# Designing a nanobody against a bacterial IS200/IS605 family transposase

The target was a bacterial IS200/IS605 family transposase, possibly a single domain of it.

Target sequence: MREPYTQLYVHLVWATWDRLPLITPKLEPRIYAAIAEKCREHKCLPIAIGGTEDHTHLLTRFHTTTAIATLVKEVKGSSSHLVTHAIMPGAFFKWQGAYGAFTIRKSEVPTVKAYIENQKQHHAENRLFPELEEVFVQDEE

Starting nanobody (VHH), numbered sequentially along the chain: QVQLQESGGGLVQAGGSLRLSCAVSGIAVNKLIMYWYRQAPGKQRELVAIIVPSGRIKYADSAKGRFTISRDNTKNTVYLQMDNLKPEDTAVYYCNAIREIDQYWGQGTQVTVSS

A model of the two together, with the target as the first chain:
């Protein structure tokens, strides 16, 4: 079957439960590796992963057959399971149930990638893209 | 060697109060995420309260309004003040600490609330 030409990029953001500082420096690379691996298993190309102790950003190219909600569920589930069952068995590590998802133009991918890869500095200097930090549905009706 | 030691458990009548202590040795308590859990017979261990290094506190719904977590950095100890105790609060209470990818557990202290 011939592959379609696509340029499908999504920025995903989600937080730890209650934004507790659960993502410590030694834990972070293990979490990010699990997220990246899960993206590839779902035919998505992870472009950038970053964040702080209380939230995570993922910029990924999507395959046409992958639902956003499915990928988010799988990356959250696999990373939390890795922490609670392999890295620190029995420990508390939980993601918040909500997430933000934002379509990204191909021309903006380098800018968003840089933003994600420098998350700790951007937060320390309060140089944020506010729309890319939203994880909750604010408006109902 | 990081060690956690709980104390303060015991038998109390419903409506009573207990104060649990978790003495920490080997590391300053304010460098740890500190947790209280409890486990009743035949049930899964459940979170009760959290205090993070900055001093932010969170309670599970079952504890909110009746239990208070606190920390004394000079005594290197975390406390759980439990008020208006009910028979369903009967459990072994554990303190737990996380530093990076390392976790530490106390042995637990039994709390029994009689009607």
């Amino acid at each position: 079957m011939r592959e379609p030409y696509t340029q499908l990029y999504v920025h995903l953001v989600w937080a730890t439960w209650d934004r507790l500082p659960l993502i410590t420096p030694k834990l972070e690379p293990r979490i990010y590796a699990a997220i990246a691996e899960k993206c590839r298993e779902h035919k998505c190309l992870p472009i950038a992963i970053g964040g702080t102790e209380d939230h995570t950003h993922l910029l990924t190219r999507f395959h046409t057959t992958t639902a956003i909600a499915t990928l988010v569920k799988e990356v959250k589930g696999s990373s939390s399971h890795l922490v609670t069952h392999a890295i620190m068995p029995g420990a508390f590590f939980k993601w918040q149930g909500a997430y933000g998802a934002f379509t990204i133009r191909k021309s903006e991918v380098p800018t968003v990638k840089a933003y994600i890869e420098n998350q700790k500095q951007h937060h320390a200097e309060n140089r944020l893209f506010p729309e890319l930090e939203e994880v909750f549905v604010q408006d109902e009706e | 060697q990081v060690q956690l030691q709980e104390s303060g458990g015991g038998l109390v009548q419903a409506g009573g109060s207990l104060r649990l202590s978790c003495a920490v040795s080997g590391i300053a308590v304010n460098k740890l995420i500190m947790y209280w859990y409890r486990q009743a017979p035949g049930k899964q261990r459940e979170l009760v309260a959290i205090i993070v290094p900055s001093g932010r506190i969170k309670y599970a719904d079952s504890a909110k309004g009746r239990f208070t977590i606190s920390r004394d950095n000079t005594k290197n100890t975390v406390y759980l003040q439990m008020d208006n105790l009910k028979p369903e609060d009967t459990a072994v209470y554990y303190c737990n600490a996380i530093r990076e990818i390392d976790q530490y557990w106390g042995q637990g202290t039994q709390v029994t609330v009689s009607s």

All structures and binding effects described here were predicted by computation, and none was measured in the laboratory.

Round 1. The replacement E100M, in the binder's CDR3, was predicted to be strongly deleterious. E100 had hydrogen-bonded to target T24 and the backbone of K26 while resting against P25 and K26. With methionine, the complex could not be modelled reliably. Methionine has a similar reach but no carboxylate, so the loss of good hydrogen-bond acceptors beside this target loop was a likely cause.

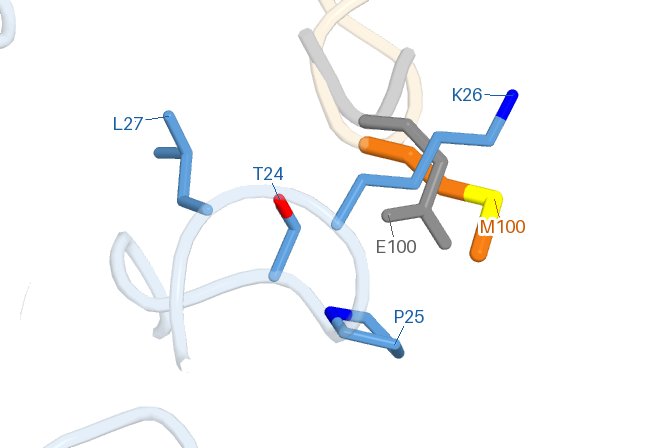
E100M beside target T24, P25, K26 and L27, with the old side chain in gray, the new one in orange and target residues in blue. Here and below, any dashes link polar atoms that lie close in one sampled model; the description keeps to bonds found in a majority of the models.

Round 2. I101T, at the next CDR3 position, scored far below the starting design. The isoleucine had nestled against target K26, L27, I87 and M88, a largely hydrophobic patch, and the variant had no dependable placement on the target. Threonine keeps the branched shape but is smaller and carries a hydroxyl, which probably suited this patch poorly.

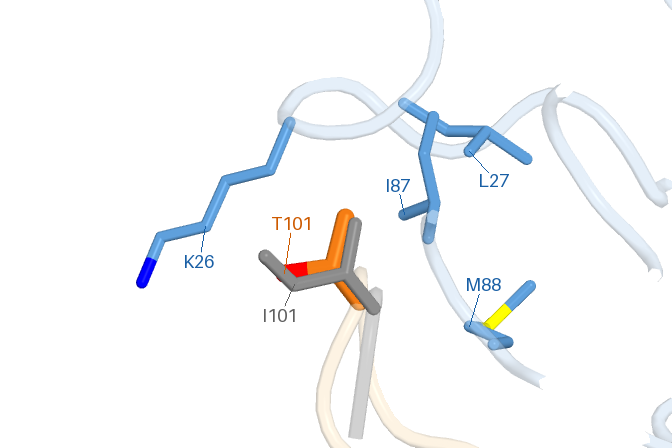
I101T with target K26, L27, I87 and M88.

Round 3. With I101S, predicted affinity was much lower. The binding mode again became uncertain. Serine offers even less nonpolar surface than threonine and presumably could not stand in for isoleucine against target L27, I87 and M88.

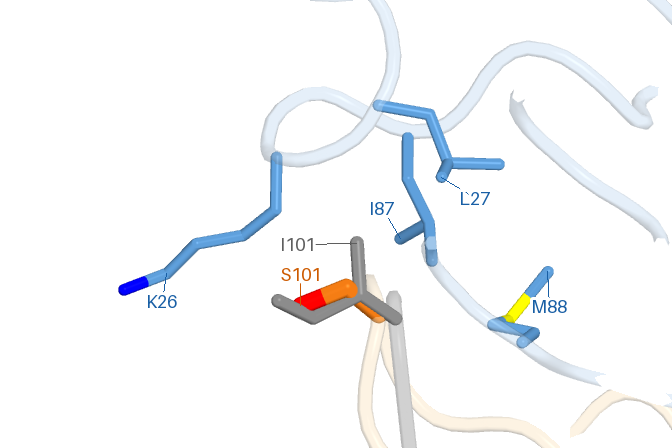
I101S next to target K26, L27, I87 and M88.

Round 4. I50F, in CDR2, was computed to be highly unfavorable. Binder I50 had lain against target F92, as had binder Y35 and L47, and no trustworthy arrangement emerged for the variant. Phenylalanine is also hydrophobic, so the difficulty may have been fitting a second ring into an already occupied space.

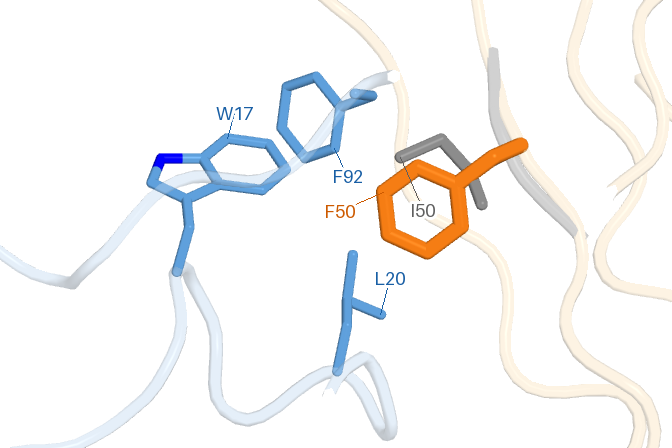
I50F laid onto the earlier design's pose, with target W17, L20 and F92.

Round 5. Under I101F the modelled interface deteriorated sharply. Isoleucine's fit against target K26, L27, I87 and M88 gave way to a complex of uncertain geometry. Together with the polar replacements, this suggested that the patch needed a particular size and shape as well as hydrophobicity.

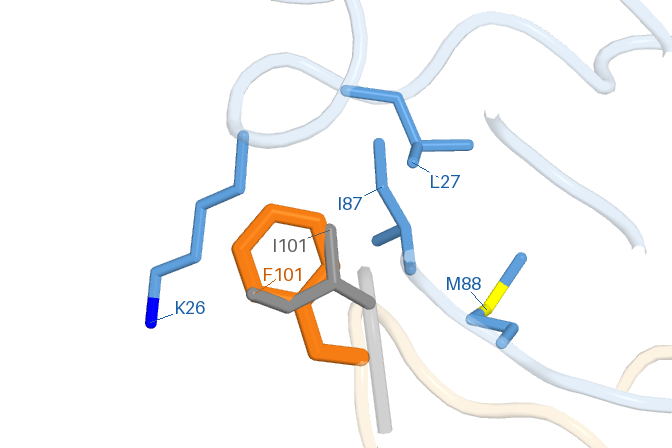
I101F with target K26, L27, I87 and M88.

Round 6. E100G scored below the starting design, which remained the best design so far. Glycine removed the side chain that had bonded to target T24 and the K26 backbone, and the model could not settle how the nanobody would sit. As with methionine, the missing carboxylate was a plausible reason, and glycine may also have loosened CDR3.

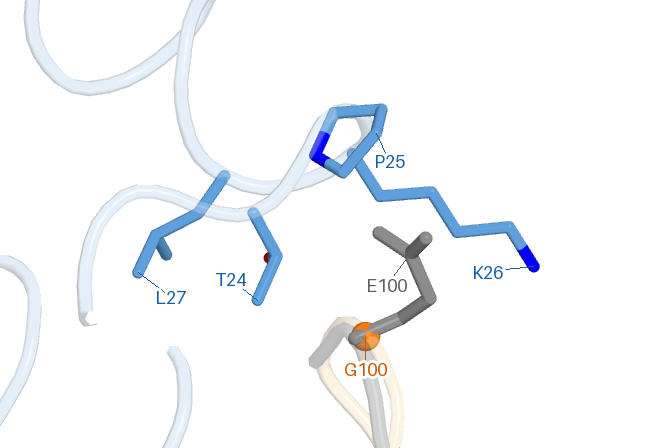
E100G beside target T24, P25, K26 and L27.

Round 7. I33L, in CDR1, was predicted to be beneficial and was carried forward in the best design so far. Both isoleucine and leucine only grazed target P21 and L22, so the contacts did not explain the gain. Leucine has the same size but branches farther from the backbone, which might have made for an easier local fit.

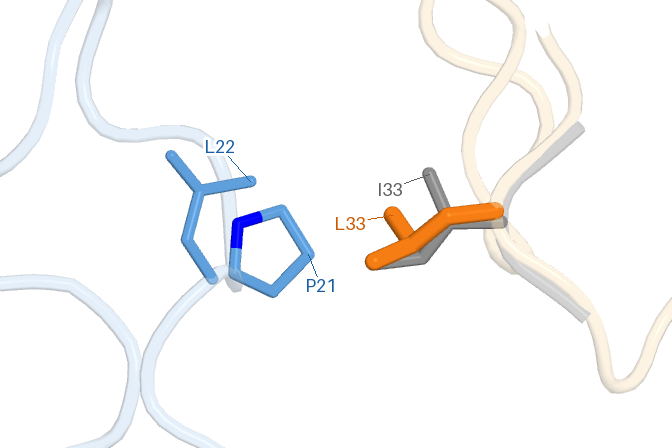
I33L near target P21 and L22.

Round 8. I101F, now on the design carrying L33, scored far below the best design so far. Once more, exchanging the isoleucine that met target K26, L27, I87 and M88 left the pose in doubt. The change in CDR1 had evidently not made a ring acceptable here.

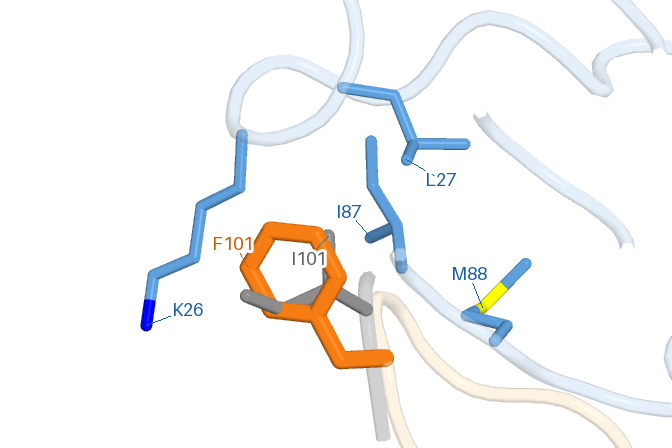
I101F shown against target K26, L27, I87 and M88.

Round 9. Predicted affinity was far lower with I101N. No convincing complex was obtained. Asparagine is close to isoleucine in size, but its amide needs hydrogen-bond partners, which the side chains of target L27, I87 and M88 are ill suited to supply.

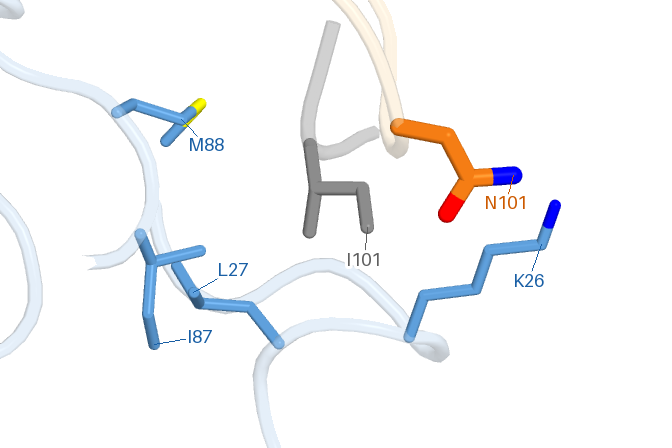
I101N superimposed on the earlier design's pose, with target K26, L27, I87 and M88.

Round 10. The CDR2 replacement R56K was computed to be unfavorable. Arginine had formed a salt bridge with target D18 and hydrogen bonds to the backbone of D18 and R19. Lysine kept the D18 backbone bond and leaned on L20, but lost the salt bridge and the bond to R19. Positive charge alone seemed insufficient, probably because arginine's broad guanidinium group can engage several acceptors at once.

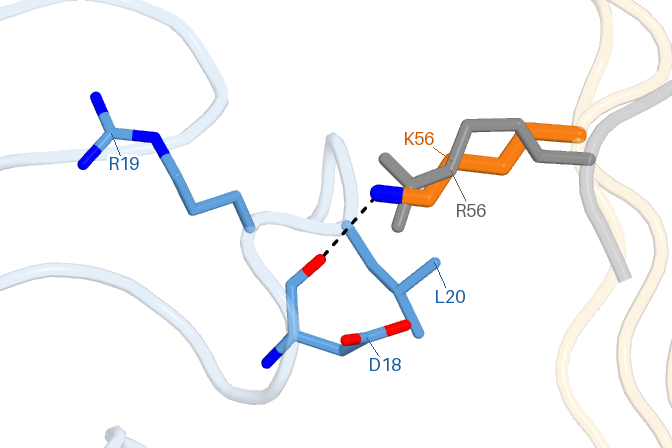
R56K with target D18, R19 and L20.

Round 11. The modelled interface improved with E100D, which joined L33 in the best design so far. Aspartate retained glutamate's hydrogen bonds to target T24 and the K26 backbone, along with the packing against P25 and K26. It added a hydrogen bond to the L27 backbone, and it both lay against T24 and bonded to it through its own backbone. The shorter side chain apparently held the carboxylate at a better distance from the target's backbone NH groups.

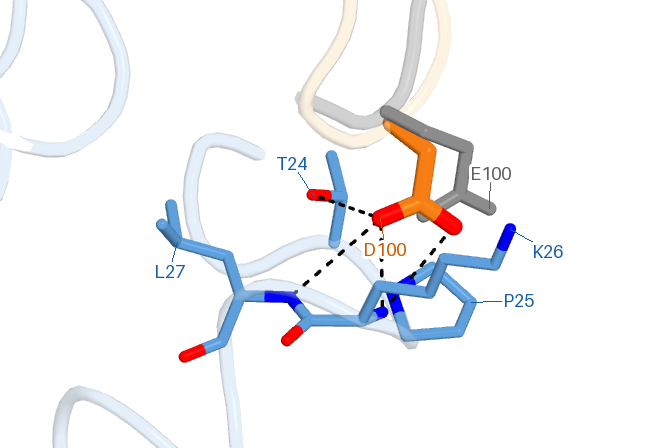
E100D beside target T24, P25, K26 and L27.

Round 12. V52R, in CDR2, was predicted to be very deleterious. Valine had made a nonpolar contact with target P21, whereas the arginine variant could not be positioned with any certainty. A long, charged side chain was probably a poor match for the proline ring, especially near the positive charge of binder R56.

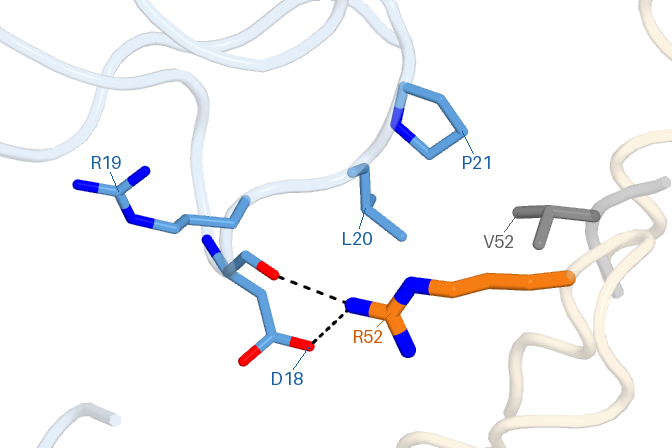
V52R with target D18, R19, L20 and P21.

Round 13. D102S, in CDR3, was predicted to be neutral and was not kept. Aspartate and serine each made only marginal contact with target M88. Unlike the acid at binder position 100, this one appeared to contribute little to the interface.

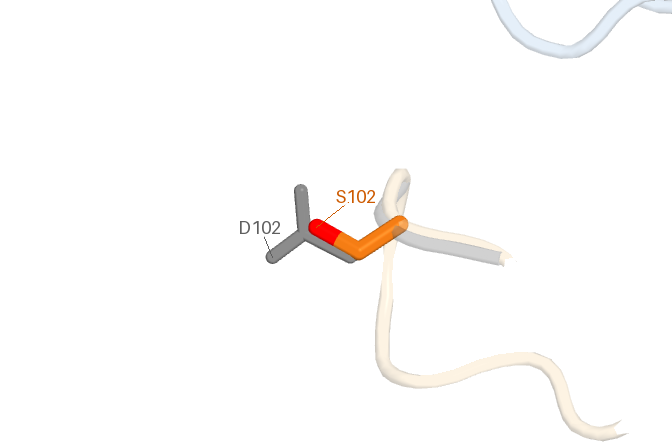
D102S, with no target residue close enough to be drawn.

Round 14. L33F scored far below the best design so far. In that design, binder L33 just brushed target P21 and T24. Phenylalanine pressed against P21 and L22, but binder D100 lost its packing against target P25 and the bond from its own backbone to T24. The ring may have gained its contacts by pushing CDR3 out of a better position.

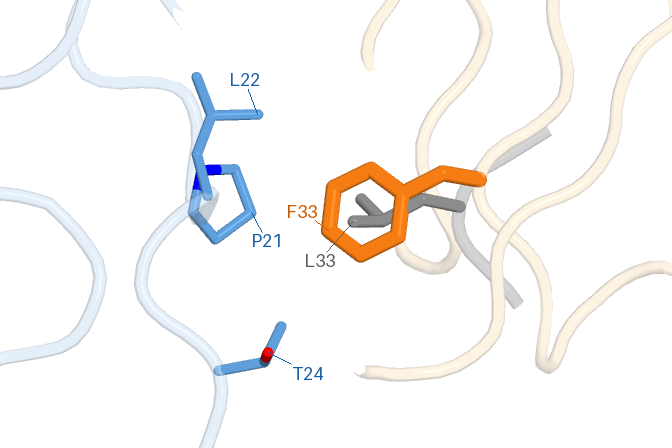
L33F near target P21, L22 and T24.

Round 15. L33W gave a much lower predicted affinity. Where leucine had made only glancing contact, tryptophan packed against target P21 and T24 and hydrogen-bonded to the P21 backbone. Elsewhere, binder K58 gained contact with target L20, but binder R56 lost its salt bridge with D18. Both aromatic replacements thus added local contacts while others were lost, suggesting that bulk at position 33 shifted the surrounding interface.

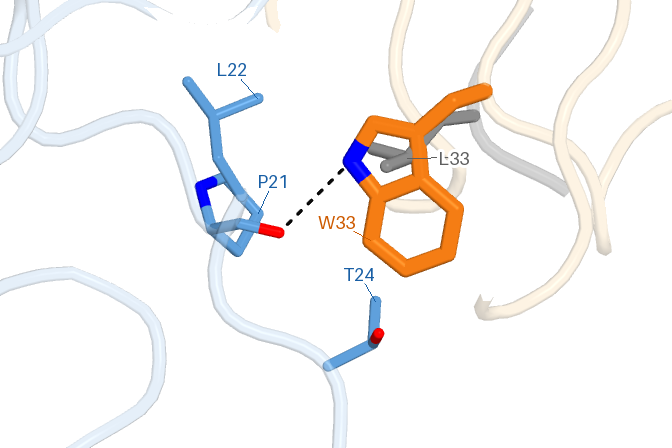
L33W with target P21, L22 and T24.

Round 16. The modelled interface deteriorated badly with D100L. Aspartate had bonded to target T24 and the backbone of K26 and L27, and with leucine the predicted complex was unreliable. Leucine resembles aspartate in shape, but its side chain cannot accept hydrogen bonds. This agreed with the methionine and glycine results in pointing to the carboxylate as the important feature.

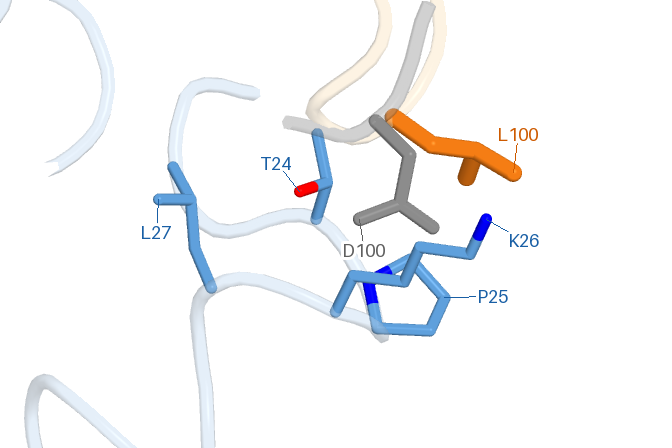
D100L beside target T24, P25, K26 and L27.

Round 17. I98R, in CDR3, was computed to be favorable and was added to L33 and D100 in the best design so far. Isoleucine had simply rested against target M88. Arginine preserved that contact and also hydrogen-bonded to target T24 and the backbone of L22. Binder L47 gained contact with target W17 and binder Q103 with A91, although the bond from the backbone of binder D100 to T24 was lost. Arginine probably suited this spot because its aliphatic stem could cover the methionine while its tip reached polar groups.

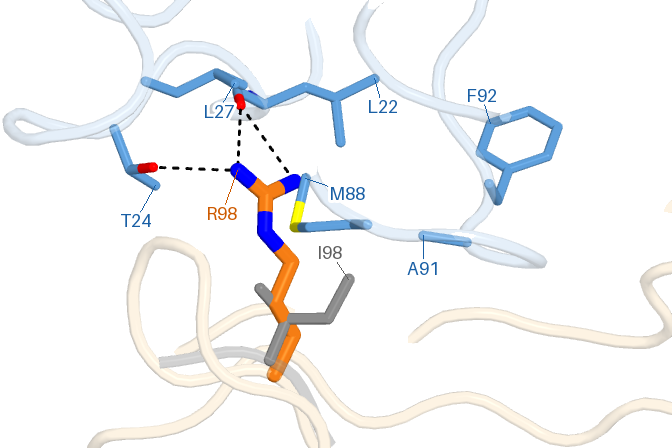
I98R with target L22, T24, L27, M88, A91 and F92.

Round 18. Y59L, in CDR2, scored about level with the best design so far and was not adopted. Tyrosine had only skimmed target W17, and leucine made no consistent contact with the target. The position seemed too peripheral for this exchange to matter.

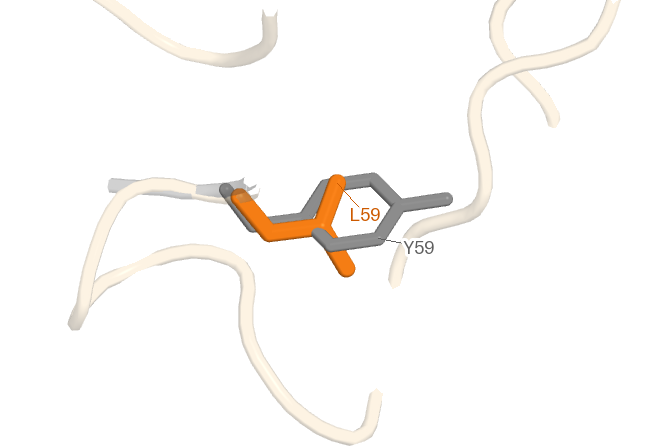
Y59L, with no target residue near enough to be shown.

The best design overall carried I33L + I98R + E100D. It scored far above the starting design, and its interface was modelled with confidence.

Final sequence: QVQLQESGGGLVQAGGSLRLSCAVSGIAVNKLLMYWYRQAPGKQRELVAIIVPSGRIKYADSAKGRFTISRDNTKNTVYLQMDNLKPEDTAVYYCNARRDIDQYWGQGTQVTVSS

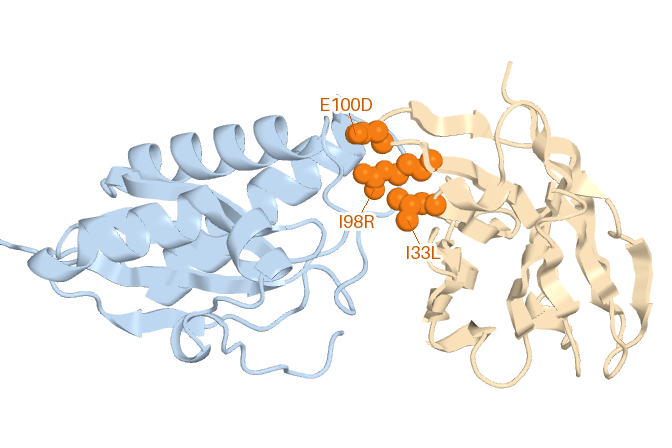
The whole final complex, with the target in pale blue, the binder in pale orange and the side chains that differ from the start as orange spheres.

On this target, the predictions favored a binder that paired hydrogen bonds to exposed loop backbone with closely fitted hydrophobic contacts. In CDR3, they favored a short acidic side chain at position 100 for target T24 and the backbone of K26 and L27, and arginine at 98 to span L22, T24 and M88. Isoleucine was preferred at 101, against target K26, L27, I87 and M88. In CDR2, arginine at 56 engaged target D18 and the R19 backbone, while compact aliphatic residues at 50 and 52 met target F92 and P21, respectively. In CDR1, leucine was the best residue tried at 33. Binder Y35, Y37 and L47 around target F92, K58 at D18, and Q103 at M88 and P89 also carried the modelled interface, but were never varied.

The predictions argued against aromatic rings at binder positions 33, 50 and 101, polar residues at 101, arginine at 52, lysine at 56 and loss of the carboxylate at 100. The replacements tried at 59 and 102 made little difference. Extra contacts at one position were not enough in themselves, and were best judged together with what happened across the rest of the interface.